# Varying an antibody Fv against DSY3086

The target is the UPF0751 protein DSY3086 from Desulfitobacterium hafniense.

Target sequence: MKLAIIGGYNFERHSKSMGKLKNIELRFHDGVPKKNNKKVLENLIKDTDCVIIVQMVCSHSSMWDAKDVARKYNKKIYYSQAKGLASVLTMIEKEHGIRTA

Starting Fv, numbered sequentially along each chain: VH: QVQLQQSGPRLVRPSQTLSLTCAISGDSISNDNGLNSWIRQSPSRGLEWLGRTYYLVTWTNDYAVSVKSRITVNPDTSRNQFTLQLNSVTPEDTALYYCARVVRHTSGDDSTLDFYWGQGTLVTVSS VL: QSALTQPASVSGSPGQSITISCTGTSSDIGGLNNANWYQQHPDKAPKVLLYEVSKRPSGVSSRFSGSKSGNTASLTISGLQAEDQADYHCSSEIGGVGDVFGGGTKLTVL

The predicted pose of the binder on its target:
Amino acid sequence: MKLAIIGGYNFERHSKSMGKLKNIELRFHDGVPKKNNKKVLENLIKDTDCVIIVQMVCSHSSMWDAKDVARKYNKKIYYSQAKGLASVLTMIEKEHGIRTA
Amino acid sequence: QVQLQQSGPRLVRPSQTLSLTCAISGDSISNDNGLNSWIRQSPSRGLEWLGRTYYLVTWTNDYAVSVKSRITVNPDTSRNQFTLQLNSVTPEDTALYYCARVVRHTSGDDSTLDFYWGQGTLVTVSS
Amino acid sequence: QSALTQPASVSGSPGQSITISCTGTSSDIGGLNNANWYQQHPDKAPKVLLYEVSKRPSGVSSRFSGSKSGNTASLTISGLQAEDQADYHCSSEIGGVGDVFGGGTKLTVL
Repeated sequence: MKLAIIGGYNFERHSKSMGKLKNIELRFHDGVPKKNNKKVLENLIKDTDCVIIVQMVCSHSSMWDAKDVARKYNKKIYYSQAKGLASVLTMIEKEHGIRTA
Repeated sequence: QVQLQQSGPRLVRPSQTLSLTCAISGDSISNDNGLNSWIRQSPSRGLEWLGRTYYLVTWTNDYAVSVKSRITVNPDTSRNQFTLQLNSVTPEDTALYYCARVVRHTSGDDSTLDFYWGQGTLVTVSS
Repeated sequence: QSALTQPASVSGSPGQSITISCTGTSSDIGGLNNANWYQQHPDKAPKVLLYEVSKRPSGVSSRFSGSKSGNTASLTISGLQAEDQADYHCSSEIGGVGDVFGGGTKLTVL
């Protein structure tokens, strides 16, 4: 299962310290707008299974762009106010009946 | 043509609740490209963001740490408005209160923001 | 909370360029690229001049430009005019869950 994680400063770094994740591949956007941010998000999202928008550290413009891109490619969107990546993974495990640890 | 119209009392007694309403015309508050905020201004503290409400699949509220224990911002979709409630006010809450709305417009791959402000309401907290 | 830091006042003569700074942290300006600038004349609501560091809303003169370096955003006003005399505020998102303003800068046109 491929997930796009949008927002969450340091989530990509944190994922590396968690060891090997099972049944899941994570792709990260740190929530900071890039030049041509919508196209950056398209390349990240278009071949994933779902999109998680972490409303904590995520610019509002990136939230809006990720929402629009996810809708364009018919991706399921989750919104999370979690402060850590582990909480996001727990939500996904429960939602999809999978284990990642 | 989006317009914001504020209403509410201008004098509130200490320990009571300050309540203000911001009515939106020309756009739907349920538009998921919008942000709705309350901001106040005083000579001693300048501009101070208080909180916001916005819709992305669900309604989300964010509040400034300084008032988080006392504030509520609610959308009212049936009346196309949003409210501020600030509990347990003191004279330090005396300020000019503004509602504001930001709306994103997308054309192709480009996005722009438009900004709208209410007229302002000077609220005095005094015995 | 700790506000964004702005100079209390700046001044310039007509035709000059001036720059107003706004310094925050990696949790706001440094990390989110969302510094905003507002012009406020006496007894009026603030008007947005710039958003997302350097973007101008429709109807804002190109004399107003913005940039960012590290945790500091800058507003530059070129070709200073008498009507530019006003208060200038900056703001930024904090961690995606709120906003913070600077203390404001009074611009005097000499």

All structures and binding outcomes here are predictions, with no experimental measurements behind them.

## Step 1: VH D32W

In the starting baseline, VH Asp32 of CDR-H1 forms salt bridges with target Lys67 and Arg71. Replacing it with tryptophan is predicted to be strongly deleterious, so the baseline stands. The indole lies against target Trp64, Lys67, Asp68 and Arg71, but this packing probably cannot repay the lost charge pairing.

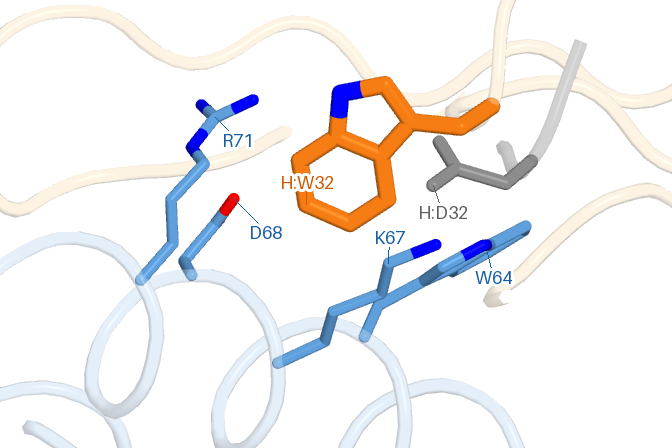
VH D32W beside target Trp64, Lys67, Asp68 and Arg71, with the old side chain gray, the new one orange and target residues blue. The close-ups each come from a single predicted structure, whose polar contacts are dashed; the description keeps to bonds found in a majority of the models.

## Step 2: VH T60V+V103T+T106S

VH Thr60 in CDR-H2 hydrogen-bonds to target Gln55. In CDR-H3, Val103 makes no lasting contact, while Thr106 grazes target Lys38 and Asp68. The variant is expected to be a weaker binder and is dropped. VH Ser106 gains a hydrogen bond to target Lys38, but VH Val60 has no hydroxyl for Gln55, a plausible cause that the combined mutations leave unproven.

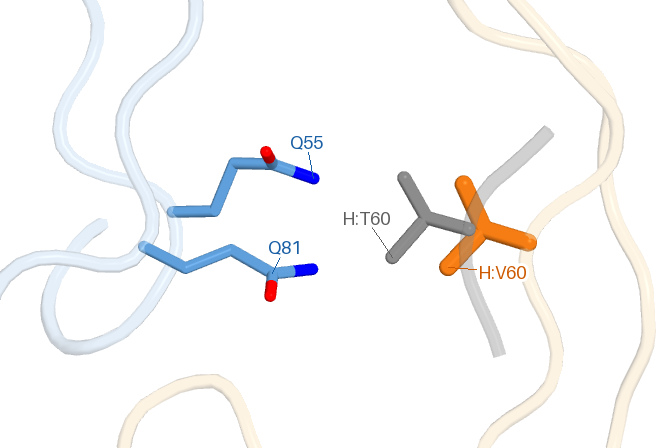
VH T60V near target Gln55 and Gln81.

## Step 3: VH G108S

VH Gly108 in CDR-H3 has no stable target partner. Serine is predicted to be neutral and is not kept. It only brushes target Lys38, suggesting a peripheral position.

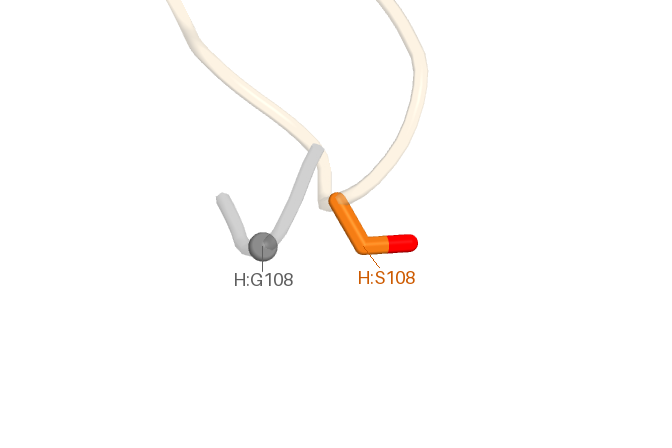
VH G108S, with no target residue near enough to draw.

## Step 4: VH T60D + VL G30D+G95I

VH Thr60 bonds to target Gln55, while VL Gly30 (CDR-L1) and Gly95 (CDR-L3) lack persistent contacts. The predicted effect is neutral, leaving the baseline unchanged.

VH Asp60 hydrogen-bonds to target Gln55 and Gln81, VL Asp30 meets target Pro33, and VL Ile95 covers target Gly31, Val32 and Val57 through Ser59. However, the pose shifts and VH Asp32 loses its salt bridge to target Lys67, so gains and losses may cancel.

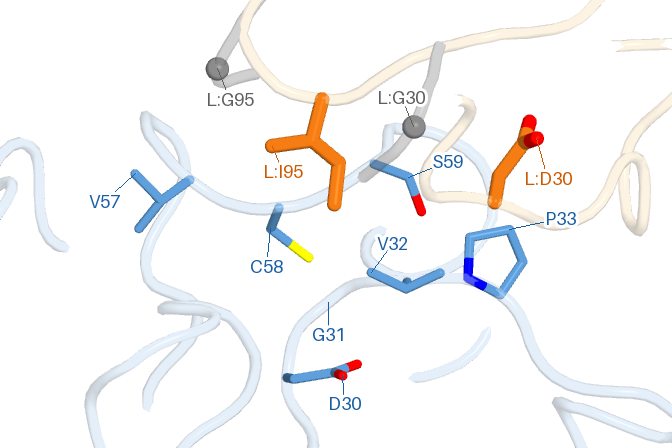
VL G30D+G95I near target Asp30, Gly31, Val32, Pro33, Val57, Cys58 and Ser59.

## Step 5: VH N33L

VH Asn33 in CDR-H1 hydrogen-bonds to target Lys67. The leucine variant is expected to be a much weaker binder and is discarded. No reliable pose emerges, so contacts cannot explain the result. Asparagine may help shape the loop.

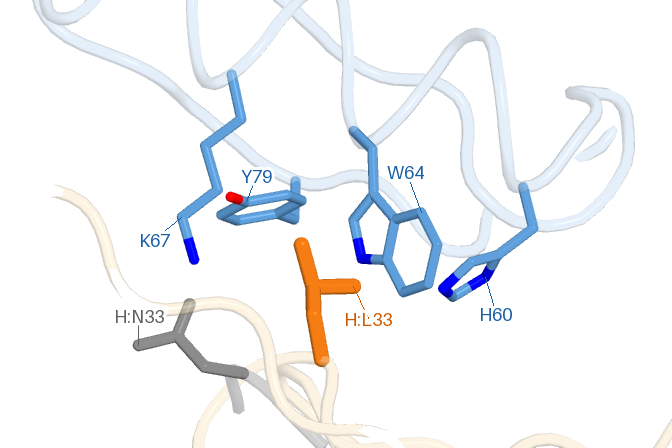
VH N33L near target His60, Trp64, Lys67 and Tyr79, with the old binder overlaid on the new pose.

## Step 6: VH D32E+T60S + VL G30R

VH Asp32 pairs with target Lys67 and Arg71, VH Thr60 bonds to target Gln55, and VL Gly30 has no regular partner. This combination is predicted to be beneficial and becomes the baseline.

VH Glu32 keeps both salt bridges, VH Ser60 keeps the hydrogen bond, and VL Arg30 makes no lasting contact. Target Lys67 gains packing from VH Leu56 but loses its bond to VH Asn33. The VH mutations preserve acid and hydroxyl chemistry, though the contacts do not reveal which of the three helps.

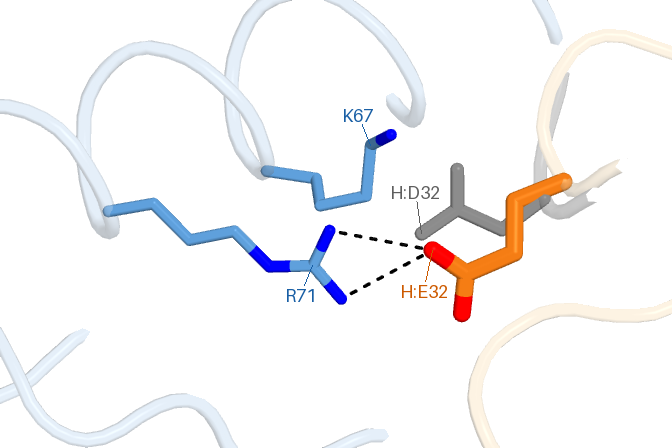
VH D32E beside target Lys67 and Arg71.

## Step 7: VH G34L + VL I29L

VH Gly34 in CDR-H1 skims target Trp64, and VL Ile29 in CDR-L1 has no stable contact. The pair is predicted to be neutral and is left behind. Neither leucine engages the target further, which probably explains why.

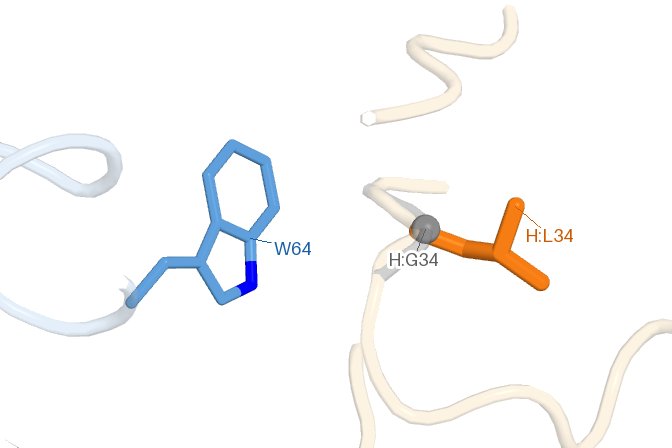
VH G34L near target Trp64.

## Step 8: VH Y54I + VL G96Q

VH Tyr54 in CDR-H2 hydrogen-bonds to target Gln55 and rests against His60 and Met63. VL Gly96 in CDR-L3 grazes target Met56. Expected binding is about the same, so the baseline holds.

In a shifted pose, VH Ile54 meets target Met63 and Trp64, and VL Gln96 makes a backbone hydrogen bond to target Lys83. These contacts may compensate for losing the tyrosine.

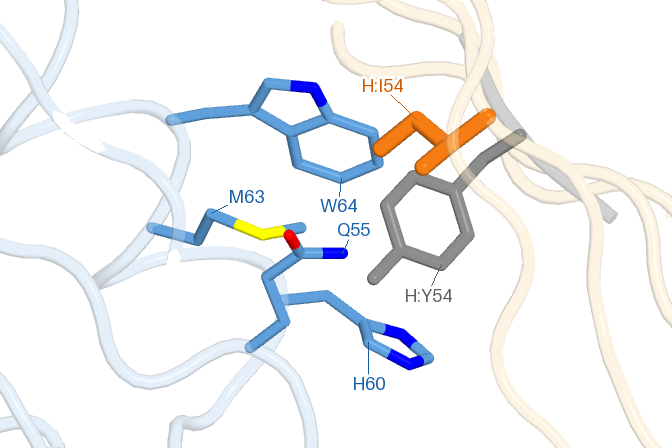
VH Y54I among target Gln55, His60, Met63 and Trp64.

## Step 9: VL G95I

In this baseline, VL Gly95 only just reaches target Val57. With isoleucine, the Fv is expected to be a stronger binder, and the mutation is carried forward.

VL Ile95 nestles against target Val32, Val57, Cys58 and Ser59. Burying this largely nonpolar patch likely outweighs losses such as the salt bridge from VH Glu32 to target Lys67. In step 4, the accompanying mutations or different baseline may have masked the benefit.

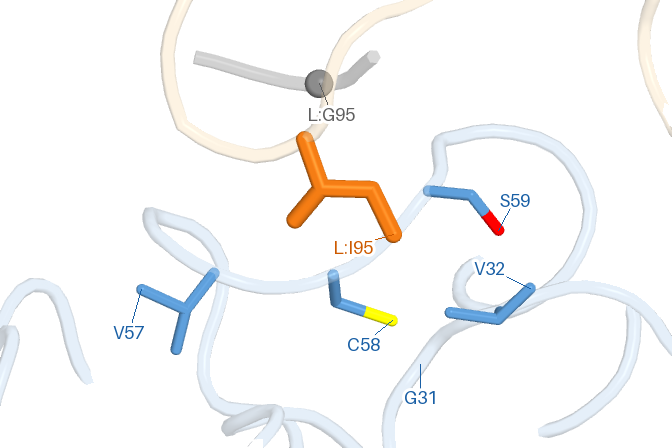
VL G95I near target Gly31, Val32, Val57, Cys58 and Ser59, with the old binder overlaid on the new pose.

## Step 10: VH V57E + VL I29D

VH Val57 in CDR-H2 leans on target Tyr79, while VL Ile29 has no persistent partner. Together the mutations are predicted to be beneficial, and both join the baseline. VH Glu57 still leans on Tyr79 and VL Asp29 remains unengaged, so contacts leave the gain unexplained. Longer-range attraction to this lysine-rich target is one possibility.

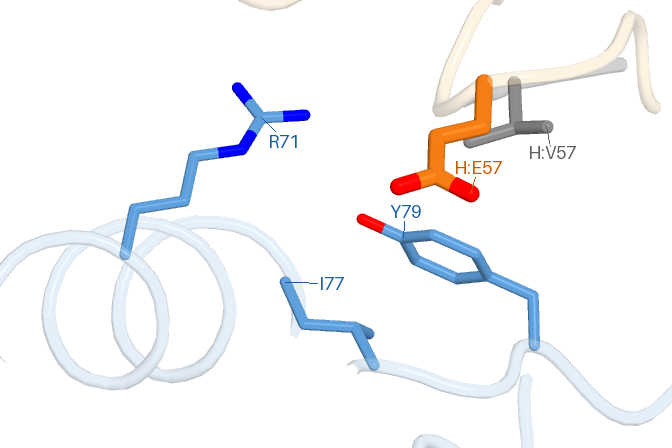
VH V57E near target Arg71, Ile77 and Tyr79.

## Step 11: VH S60L+R104E+L113V

VH Ser60 now hydrogen-bonds to target Gln55 and Gln81. In CDR-H3, Arg104 forms salt bridges with target Asp65 and Asp68 and lies against Trp64, which VH Leu113 brushes. A much weaker binder is expected, and the set is rejected.

VH Leu60 touches both glutamines without bonding, VH Val113 loses contact, and VH Glu104 faces the aspartates with like charge. Repulsion probably contributes, although its share is not isolated.

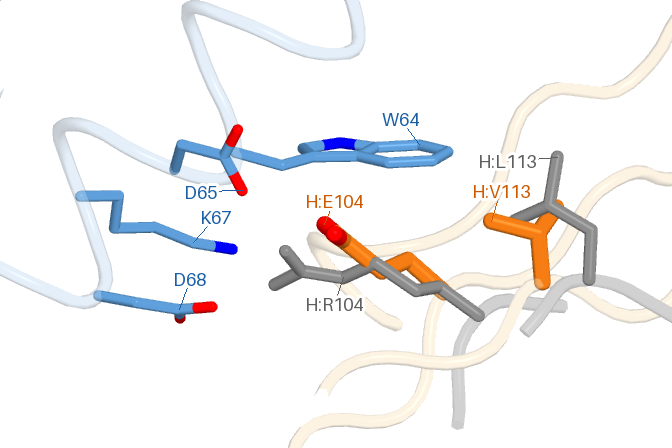
VH R104E+L113V near target Trp64, Asp65, Lys67 and Asp68.

## Step 12: VH E32D

VH Glu32 pairs with target Arg71 and bonds through its backbone to Trp64. Reverting to aspartate is predicted to be neutral, so glutamate stays. Aspartate keeps these contacts and restores the bridge to target Lys67, suggesting that either acid serves.

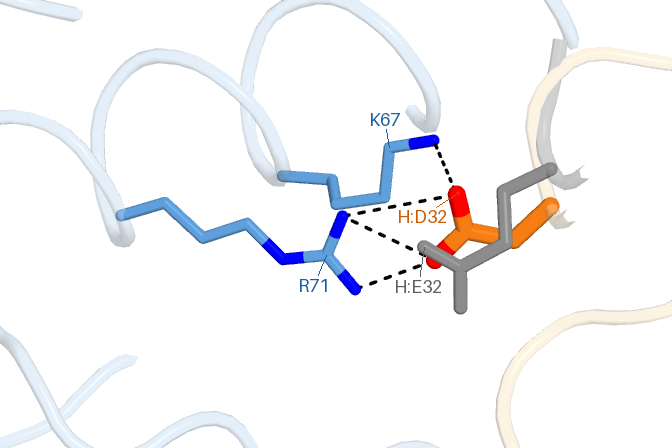
VH E32D beside target Lys67 and Arg71.

## Step 13: VL R30D

VL Arg30 now rests against target Tyr9 and Val32. The charge reversal is predicted to be neutral and is not adopted. Aspartate retains only the Val32 contact, so neither the charge nor the reach to Tyr9 appears essential.

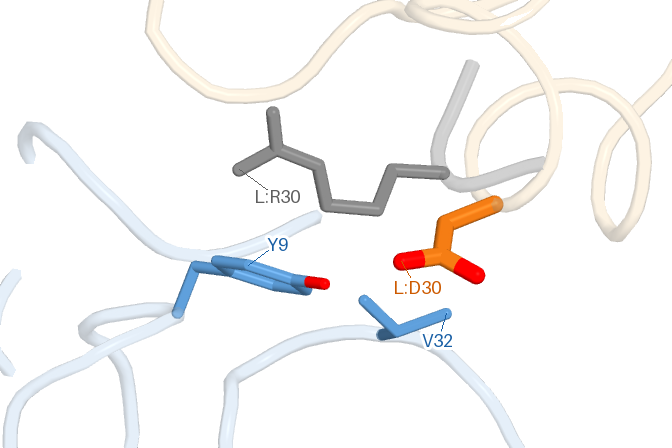
VL R30D near target Tyr9 and Val32.

## Step 14: VH R104N + VL N33K

VH Arg104 bridges target Asp65 and Asp68 and contacts Trp64. VL Asn33 in CDR-L1 skims target Val32 and Pro33. The pair is predicted to be slightly deleterious and is set aside.

VH Asn104 keeps the Trp64 contact without the salt bridges, while VL Lys33 settles against target Val32. The penalty may be milder than in step 11 partly because asparagine is uncharged, though the accompanying mutations also differ.

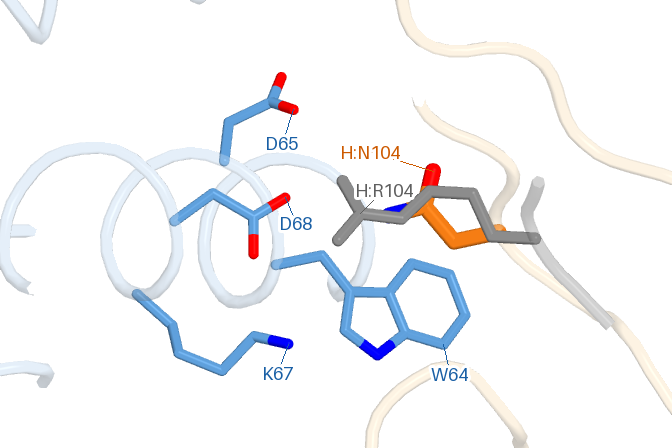
VH R104N near target Trp64, Asp65, Lys67 and Asp68.

## What this target wants from a binder

The best design comes from step 10 and carries VH D32E+V57E+T60S + VL I29D+G30R+G95I. Its interface is confidently modelled, and it is expected to be a much stronger binder than the start.

Final Fv: VH: QVQLQQSGPRLVRPSQTLSLTCAISGDSISNENGLNSWIRQSPSRGLEWLGRTYYLETWSNDYAVSVKSRITVNPDTSRNQFTLQLNSVTPEDTALYYCARVVRHTSGDDSTLDFYWGQGTLVTVSS VL: QSALTQPASVSGSPGQSITISCTGTSSDDRGLNNANWYQQHPDKAPKVLLYEVSKRPSGVSSRFSGSKSGNTASLTISGLQAEDQADYHCSSEIIGVGDVFGGGTKLTVL

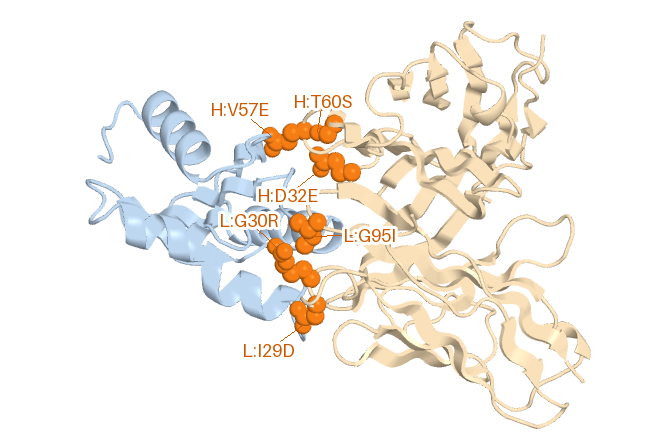
The final complex, with the target pale blue, the binder pale orange and side chains that differ from the start as orange spheres.

The predictions favor complementary charges along the target helix bearing Trp64: either acid at VH 32 for target Arg71 and Lys67, and arginine at VH 104 for target Asp65 and Asp68. Nearby, VH Leu35, Tyr54 and Leu56 supply packing across target His60, Met63, Trp64 and Tyr79.

They also favor isoleucine at VL 95 against the loops bearing target Val32 and Val57, the only gain traced to a single mutation. Combined mutations give more tentative support to a small hydrogen-bonding residue at VH 60, facing target Gln55 and Gln81, and to acids at VH 57 and VL 29. VL 30 tolerates either charge.

The predictions argue against tryptophan at VH 32 and leucine at VH 33 and, less directly, against an acid at VH 104 or a nonpolar side chain at VH 60.